An exposed patch of β-strands poses a mixed chemical problem: a binder has to cover nonpolar side chains while accommodating the backbone groups and charges around them. The site here, on an HTH GntR-type domain-containing protein from Coriobacteriales, set valines, an isoleucine and a leucine among acidic and basic neighbours.

The target sequence was: MPSSSYGSKNNKTASKPALHLQLASALREKIYKREWVPGQRIPSENTLVKRYGISRGTVRKALSALIEEGLLKSIHGSGTFVEDHAISHPAGERPISFAQSLSQQGKQFVTVVQDKQLLNATLQVATQLHIPVDSPVMFIRRIRLVADEPIMCQEGFYPLKECPGLDTVDFTSESAFDAVQECSGRNVKTSHMRYVARVAGDEHGSYLGVDATAPVLLLEQTILLDDDTPVEWSYTWFKAGQEIVGIATQER

The starting design was a 65-residue minibinder: MSLKEQLKEVYLQIQEVMRKLREAGYKDEDLKKELKRLYKKFAKLAKEYGKEQGSKYYVAYSLSF

Backbone model:
Amino acid sequence: MPSSSYGSKNNKTASKPALHLQLASALREKIYKREWVPGQRIPSENTLVKRYGISRGTVRKALSALIEEGLLKSIHGSGTFVEDHAISHPAGERPISFAQSLSQQGKQFVTVVQDKQLLNATLQVATQLHIPVDSPVMFIRRIRLVADEPIMCQEGFYPLKECPGLDTVDFTSESAFDAVQECSGRNVKTSHMRYVARVAGDEHGSYLGVDATAPVLLLEQTILLDDDTPVEWSYTWFKAGQEIVGIATQER
Amino acid sequence: MSLKEQLKEVYLQIQEVMRKLREAGYKDEDLKKELKRLYKKFAKLAKEYGKEQGSKYYVAYSLSF
């Protein structure tokens, strides 16, 4: 029993992952280590077959997994590319909206306002926005498409007493920051940001067109007006392959 | 049919697929594929609509449809 049990444990614990999972892991590391850079065309399936000495079917399974994770995209007739949806999210003293950031980078995008609701603030929302429980808030979910692919999903809560009329704004033509400043009569000054690495989950994976286990970067943000009044509390799921680029200066 | 009307139609299809996805616990692979197809159709129409309107930034669903 002891040696048989040990051998059985060794067999089970020594089992290799399927070849396509091994390949997917190796290719994922190339992407994370920037051996393959955003926007780069990766080697063809035939080249990968030759390079790794494995079947074409195995290569296709590995590539499909990375596409479902949001790390690669296949462009029919052109090949397979590392996703290039880099977001230049400023880490400066003054927040800039995502729409303004994409525009400043010369990127075209399309926004789908997937959901918009007028709600009474729950305890959590009220706490984050420094408003009484049951205060009127607007919830809005926006999905942004770049190169016809979803790259982010943003869910935000906005206090309507501080931003009168925000619920009537047409977000097809205005950034949320511009709308908030217009409705509040005050300037957006500060953003408190927390980034968390996690899996997409079933719901947001569906919004982003990735598997529920795909990695995402989750940004939690509280936006403050120039008098330190909170005006937005939001979560943004960024599809894998996105990056935040900025400079942070440490005070002495 | 105008580009704005075509956008509204595709938007309503997106909303219906998302409603069905929610009811299915977000685990229906055929609905996920349909959502991806509709995103591509919406983005194509939105780009054409933006060109018609002289916009270069973005076009999104208007809640005034």

All structures and effects on binding described here were computed, not measured.

The first mutant combined Y26→F, in the loop between the binder's helices, with K32→P in helix 2, and predicted binding was essentially unchanged. F26 still lay against target D202 and E203 but exchanged S206, including a backbone hydrogen bond, for Y207. Binder position 32 only grazed target S206 with either side chain. The tyrosine hydroxyl appeared dispensable, and the starting design was kept.

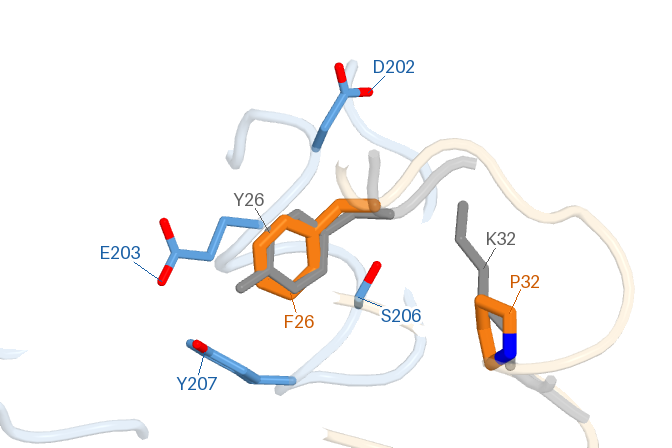
Y26→F + K32→P, with old side chains in gray, new ones in orange, and target D202, E203, S206 and Y207 in blue. Here and below, any dashes link polar atoms that lie close in one sampled model; the text follows the consensus of the predictions, so the two can differ.

F42→Y + Y57→F, in helix 2 and the binder's C-terminal loop, was predicted to be harmless but brought no gain. Either ring at 42 covered target V110 and V112, while residue 57 moved from target S103 to F109. Both exchanges preserved an aromatic surface, which may explain the tolerance.

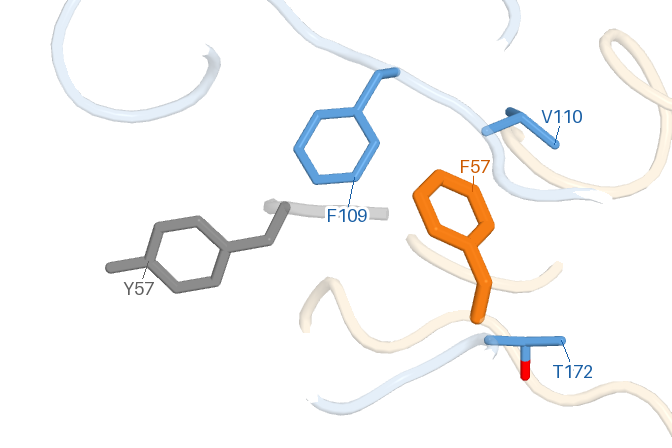
Y57→F, with the old binder overlaid on the new pose, near target F109, V110 and T172.

With Y26→K + K27→R in the connecting loop, predicted affinity decreased. Y26 had rested on target D202, E203 and S206, and K27 had formed a salt bridge with target D202. The mutant could not be placed reliably, so its contacts were unknown. Extra positive charge, even beside acidic residues, seemed a poor replacement for a ring.

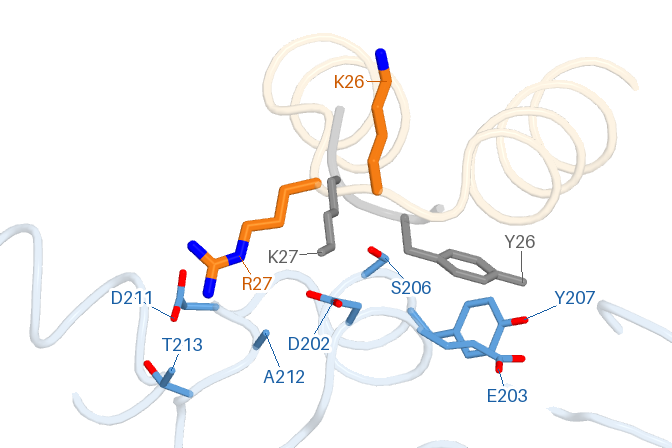
Y26→K + K27→R, overlaid on the earlier pose, near target D202, E203, S206 and Y207.

K27→R + Y58→Q, one substitution in each loop, came out about level in the prediction. R27 preserved the salt bridge to target D202, pointing to Y26→K as the likelier cause of the preceding loss. Q58 traded the tyrosine's packing against target F109 for hydrogen bonds to T111 and the T172 backbone. Neither substitution was retained.

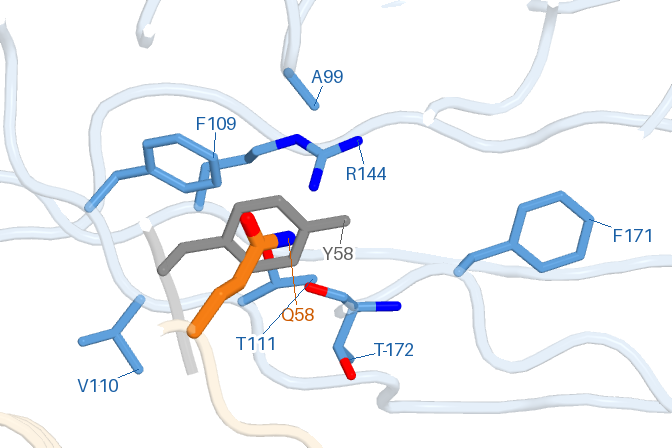
Y58→Q near target F109, T111 and T172.

The mutant A46→V + A60→L was predicted to bind more weakly. A46 in helix 2 had touched target V110, and A60 in the C-terminal loop had touched target T111. No dependable pose emerged for the larger side chains. Crowding was plausible, although it could not be assigned to either position.

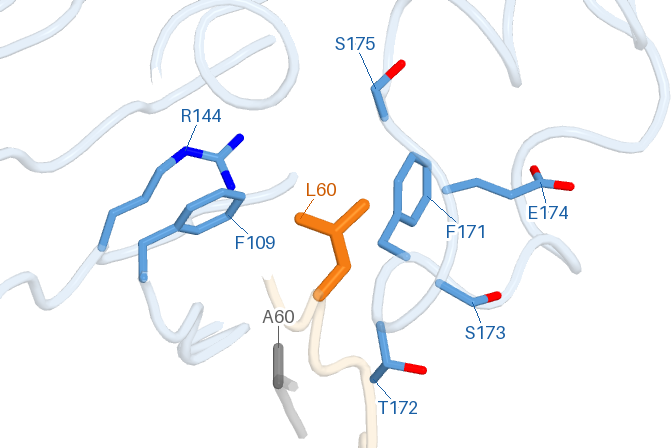
A60→L, overlaid on the earlier pose, near target F109, R144, F171 and T172.

For A46→Y + V59→T, predicted binding was greatly reduced. Binder V59, in the C-terminal loop, had only brushed target T111, whereas A46 sat directly against target V110. The new arrangement was uncertain, but a tyrosine ring may have been too large for a space occupied by a methyl group.

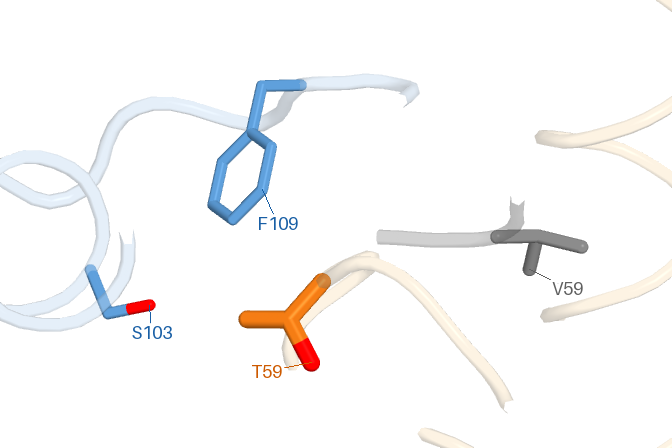
V59→T, overlaid on the earlier pose, near target S103 and F109.

Pairing the loop substitutions Y26→F + S62→T made no clear difference to predicted binding. F26 again lay on target D202, E203 and Y207. T62 packed against target V113, where serine had merely skimmed target D170. Binder R22 gained a hydrogen bond to target Y207 but also approached the like charge of R141, so gains and costs may have cancelled.

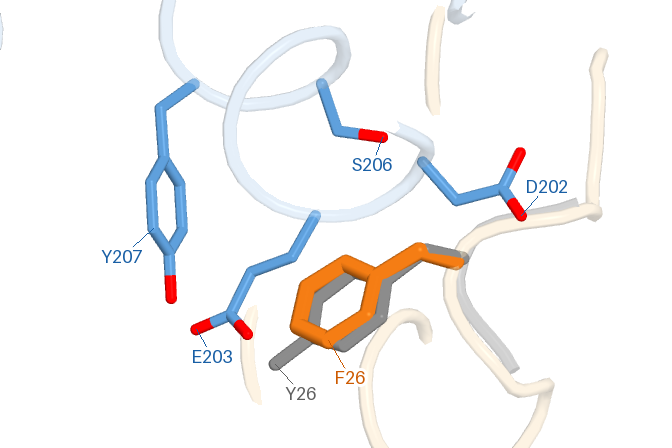
Y26→F near target D202, E203, S206 and Y207.

Y11→L + Y26→K came out far behind in the prediction. In helix 1, Y11 had packed against target V112 and hydrogen-bonded to the V113 backbone, a bond that a leucine side chain cannot supply. The mutant had no trustworthy pose. Its loss exceeded that of the earlier Y26→K mutant, suggesting a role for Y11 without isolating it. The starting design remained the best design so far.

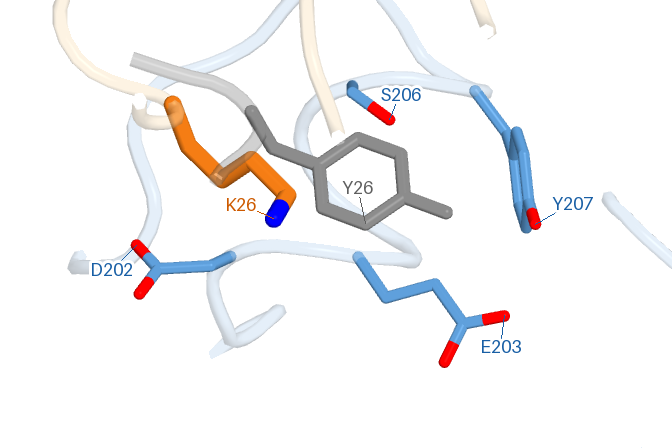
Y26→K near target D202, E203, S206 and Y207.

With Y61→S + L63→E in the C-terminal loop, predicted binding improved. Y61 had made only glancing contact with target T111 and V113, and L63 had no consistent partner. Now S61 packed against target V113, and E63 formed a salt bridge with target K116. Binder Y58 also gained a backbone hydrogen bond to target T111, and binder K36 a salt bridge to target E68. A smaller residue and a complementary charge may together have seated the loop along the strand. Both substitutions were carried forward.

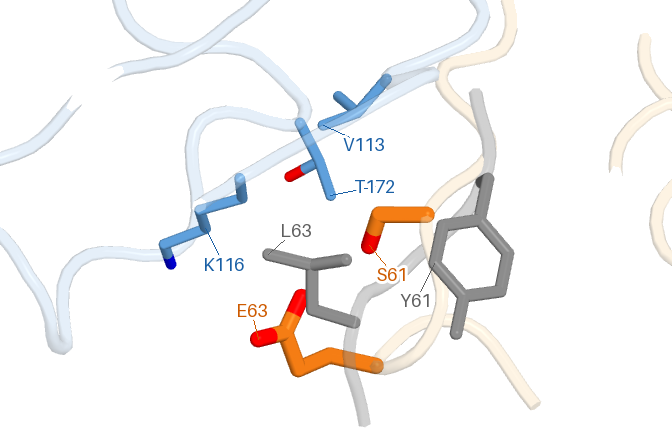
Y61→S + L63→E near target V113, K116 and T172.

On this background, Y39→M in helix 2 increased predicted affinity. The tyrosine had contacted target I143, L145 and P150 and hydrogen-bonded to the Y207 backbone; methionine kept only L145. Elsewhere, binder K32 gained a salt bridge to target D202 and binder A43 reached target L145, while binder K36 lost its hold on target G209. The contacts at 39 alone did not explain the gain, but a flexible side chain may have let the helix settle more favorably. This mutant became the best design so far.

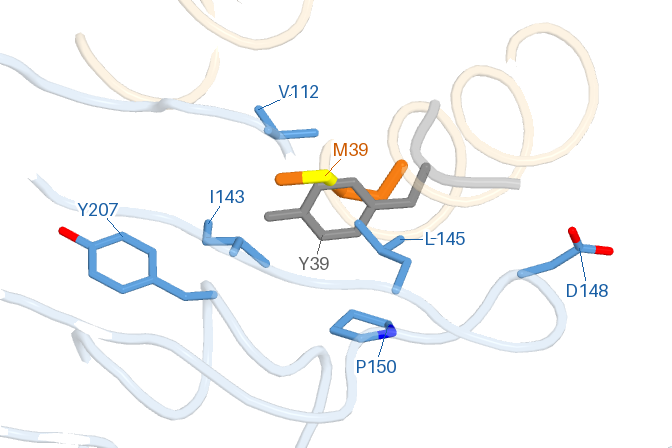
Y39→M near target V112, I143, L145, P150 and Y207.

At the same position, M39→R was predicted to be very harmful. Methionine had lain against target L145, and the arginine mutant could not be positioned with confidence. The likely cost was that of removing water from a charged group in largely nonpolar surroundings.

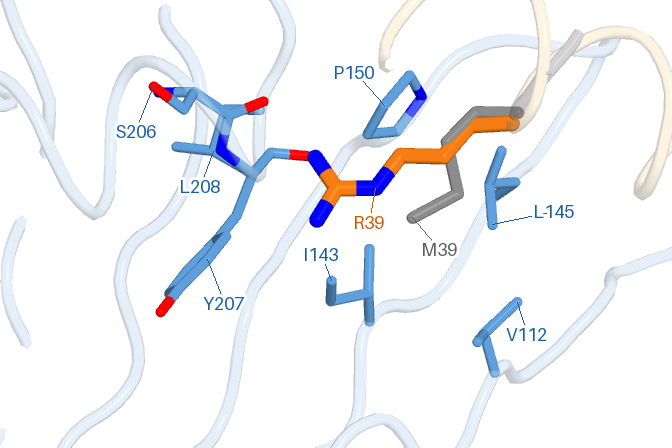
M39→R, overlaid on the earlier pose, near target V112, I143, L145 and P150.

Further along helix 2, A46→E sharply decreased predicted affinity. No reliable structure showed what replaced alanine's contact with target V110. Glutamate added both bulk and charge beside a valine, and the earlier mutants carrying valine or tyrosine here were also consistent with limited room.

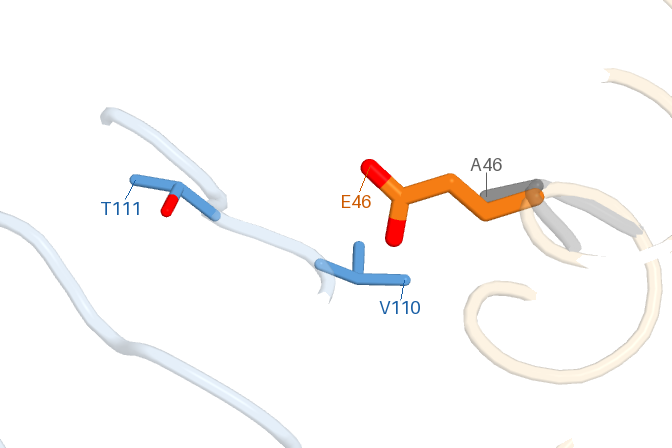
A46→E, overlaid on the earlier pose, near target V110 and T111.

M18→V + Y58→E, in helix 1 and the C-terminal loop, was predicted to bind more tightly. V18 kept methionine's partners, target Q114 and Y207. Where Y58 had made backbone hydrogen bonds with target F109 and T111, E58 packed against the former and hydrogen-bonded to the latter. Binder M39 reached target V112 and binder S62 bonded to the target V113 backbone, although binder Y57 and V59 lost some packing. Neither substitution could be credited alone, and both entered the best design so far.

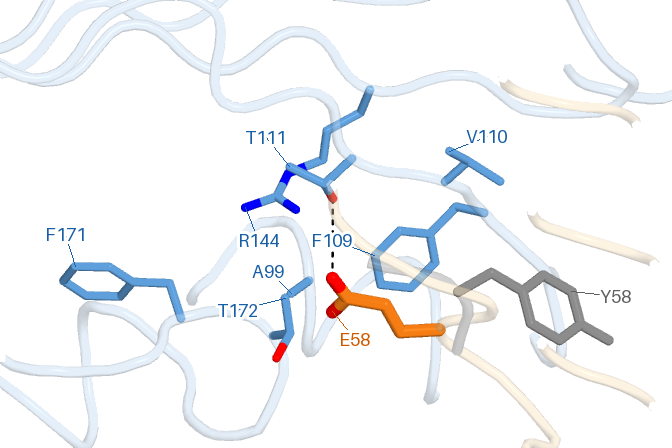
Y58→E near target F109, T111, R144 and T172.

V18→D + E63→Y greatly reduced predicted binding. The first substitution put a carboxylate where valine had met target Q114 and Y207. The second removed the charge that paired with target K116, though that charge had also lain near the acidic D170. Either could have been responsible, and the mutant's pose was too uncertain to distinguish them.

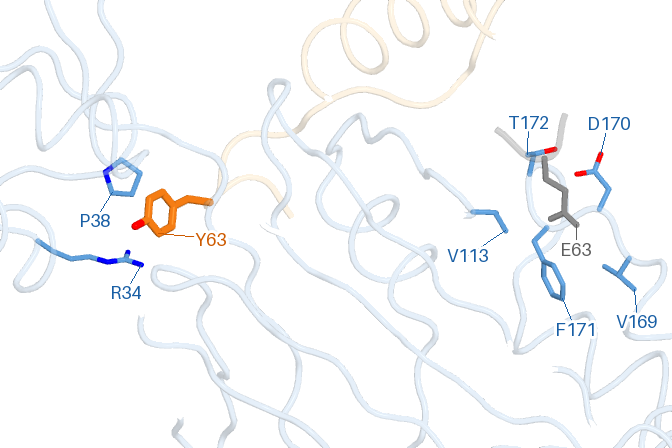
E63→Y, overlaid on the earlier pose, near target V113, V169, D170 and F171.

E58→F left predicted binding about the same and was not adopted. F58 made a backbone hydrogen bond with target T111 but lost glutamate's packing against F109, which binder Y57 now touched. Such tolerance suggested that this stretch relied more on its backbone than on the side chain at 58.

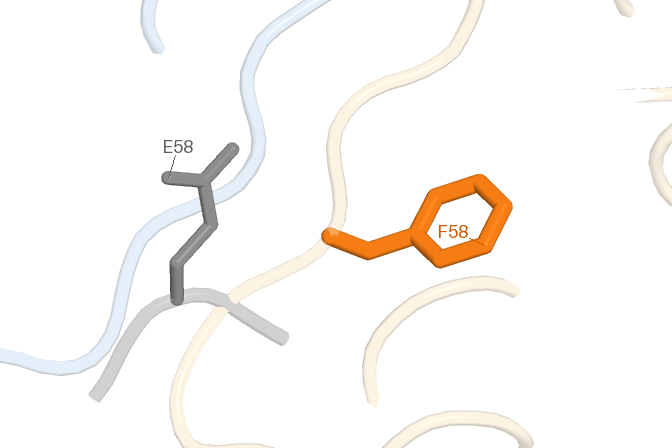
E58→F, with the old binder overlaid on the new pose.

The reversion M39→Y came out behind in the prediction. Tyrosine regained target I143, L145 and P150 in place of V112, but binder K32 lost its salt bridge to target D202, and binder L35 lost contact with target S206. As in the earlier comparison, the ring's broader packing seemed to come at the expense of contacts elsewhere on the helix, and M39 was kept.

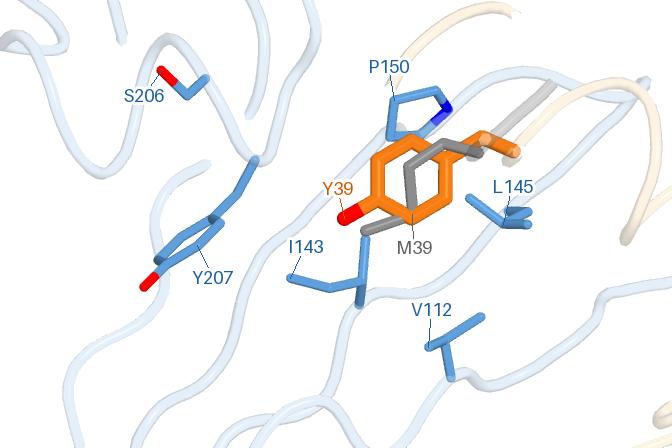
M39→Y near target V112, I143, L145, P150 and S206.

The best design overall carried M18→V + Y39→M + Y58→E + Y61→S + L63→E. It came out far ahead of the starting design in the prediction, with a confidently modelled interface.

Its sequence was: MSLKEQLKEVYLQIQEVVRKLREAGYKDEDLKKELKRLMKKFAKLAKEYGKEQGSKYEVASSESF

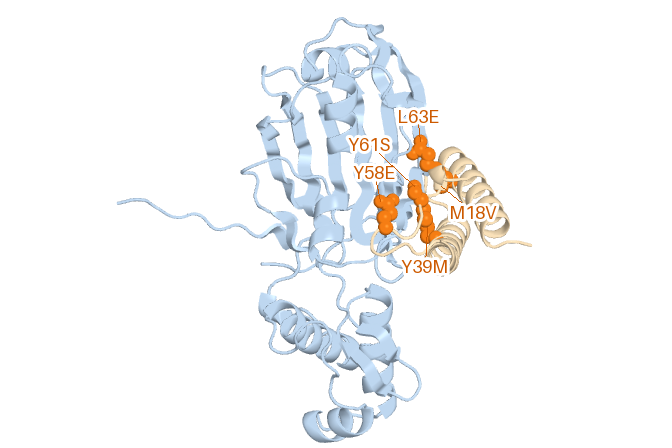
The final complex, with the target in pale blue, the binder in pale orange and the side chains that differ from the start as orange spheres.

Taken together, the predictions favored a binder that covered target V110, V112 and L145 with uncharged side chains of suitable size: flexible methionine at 39, an aromatic ring at 42 and alanine at 46, accompanied by Y11 and the untested A43. Near target Y207, they favored a nonpolar residue such as valine at binder position 18 and a ring at 26. Around this core, binder K27 and K32 paired with target D202, K40 with target E149, and K47 with target D148.

The favored C-terminal loop ran along target F109 to V113 through backbone hydrogen bonds, with a small residue at binder position 61, an acid at 63 facing target K116, and considerable freedom at 58. The clearest choices to avoid were arginine or tyrosine at 39 and glutamate at 46. On the weaker evidence of paired substitutions, the predictions also disfavored lysine at 26, leucine at 11, aspartate at 18, tyrosine at 63, and added bulk at 46 or 60.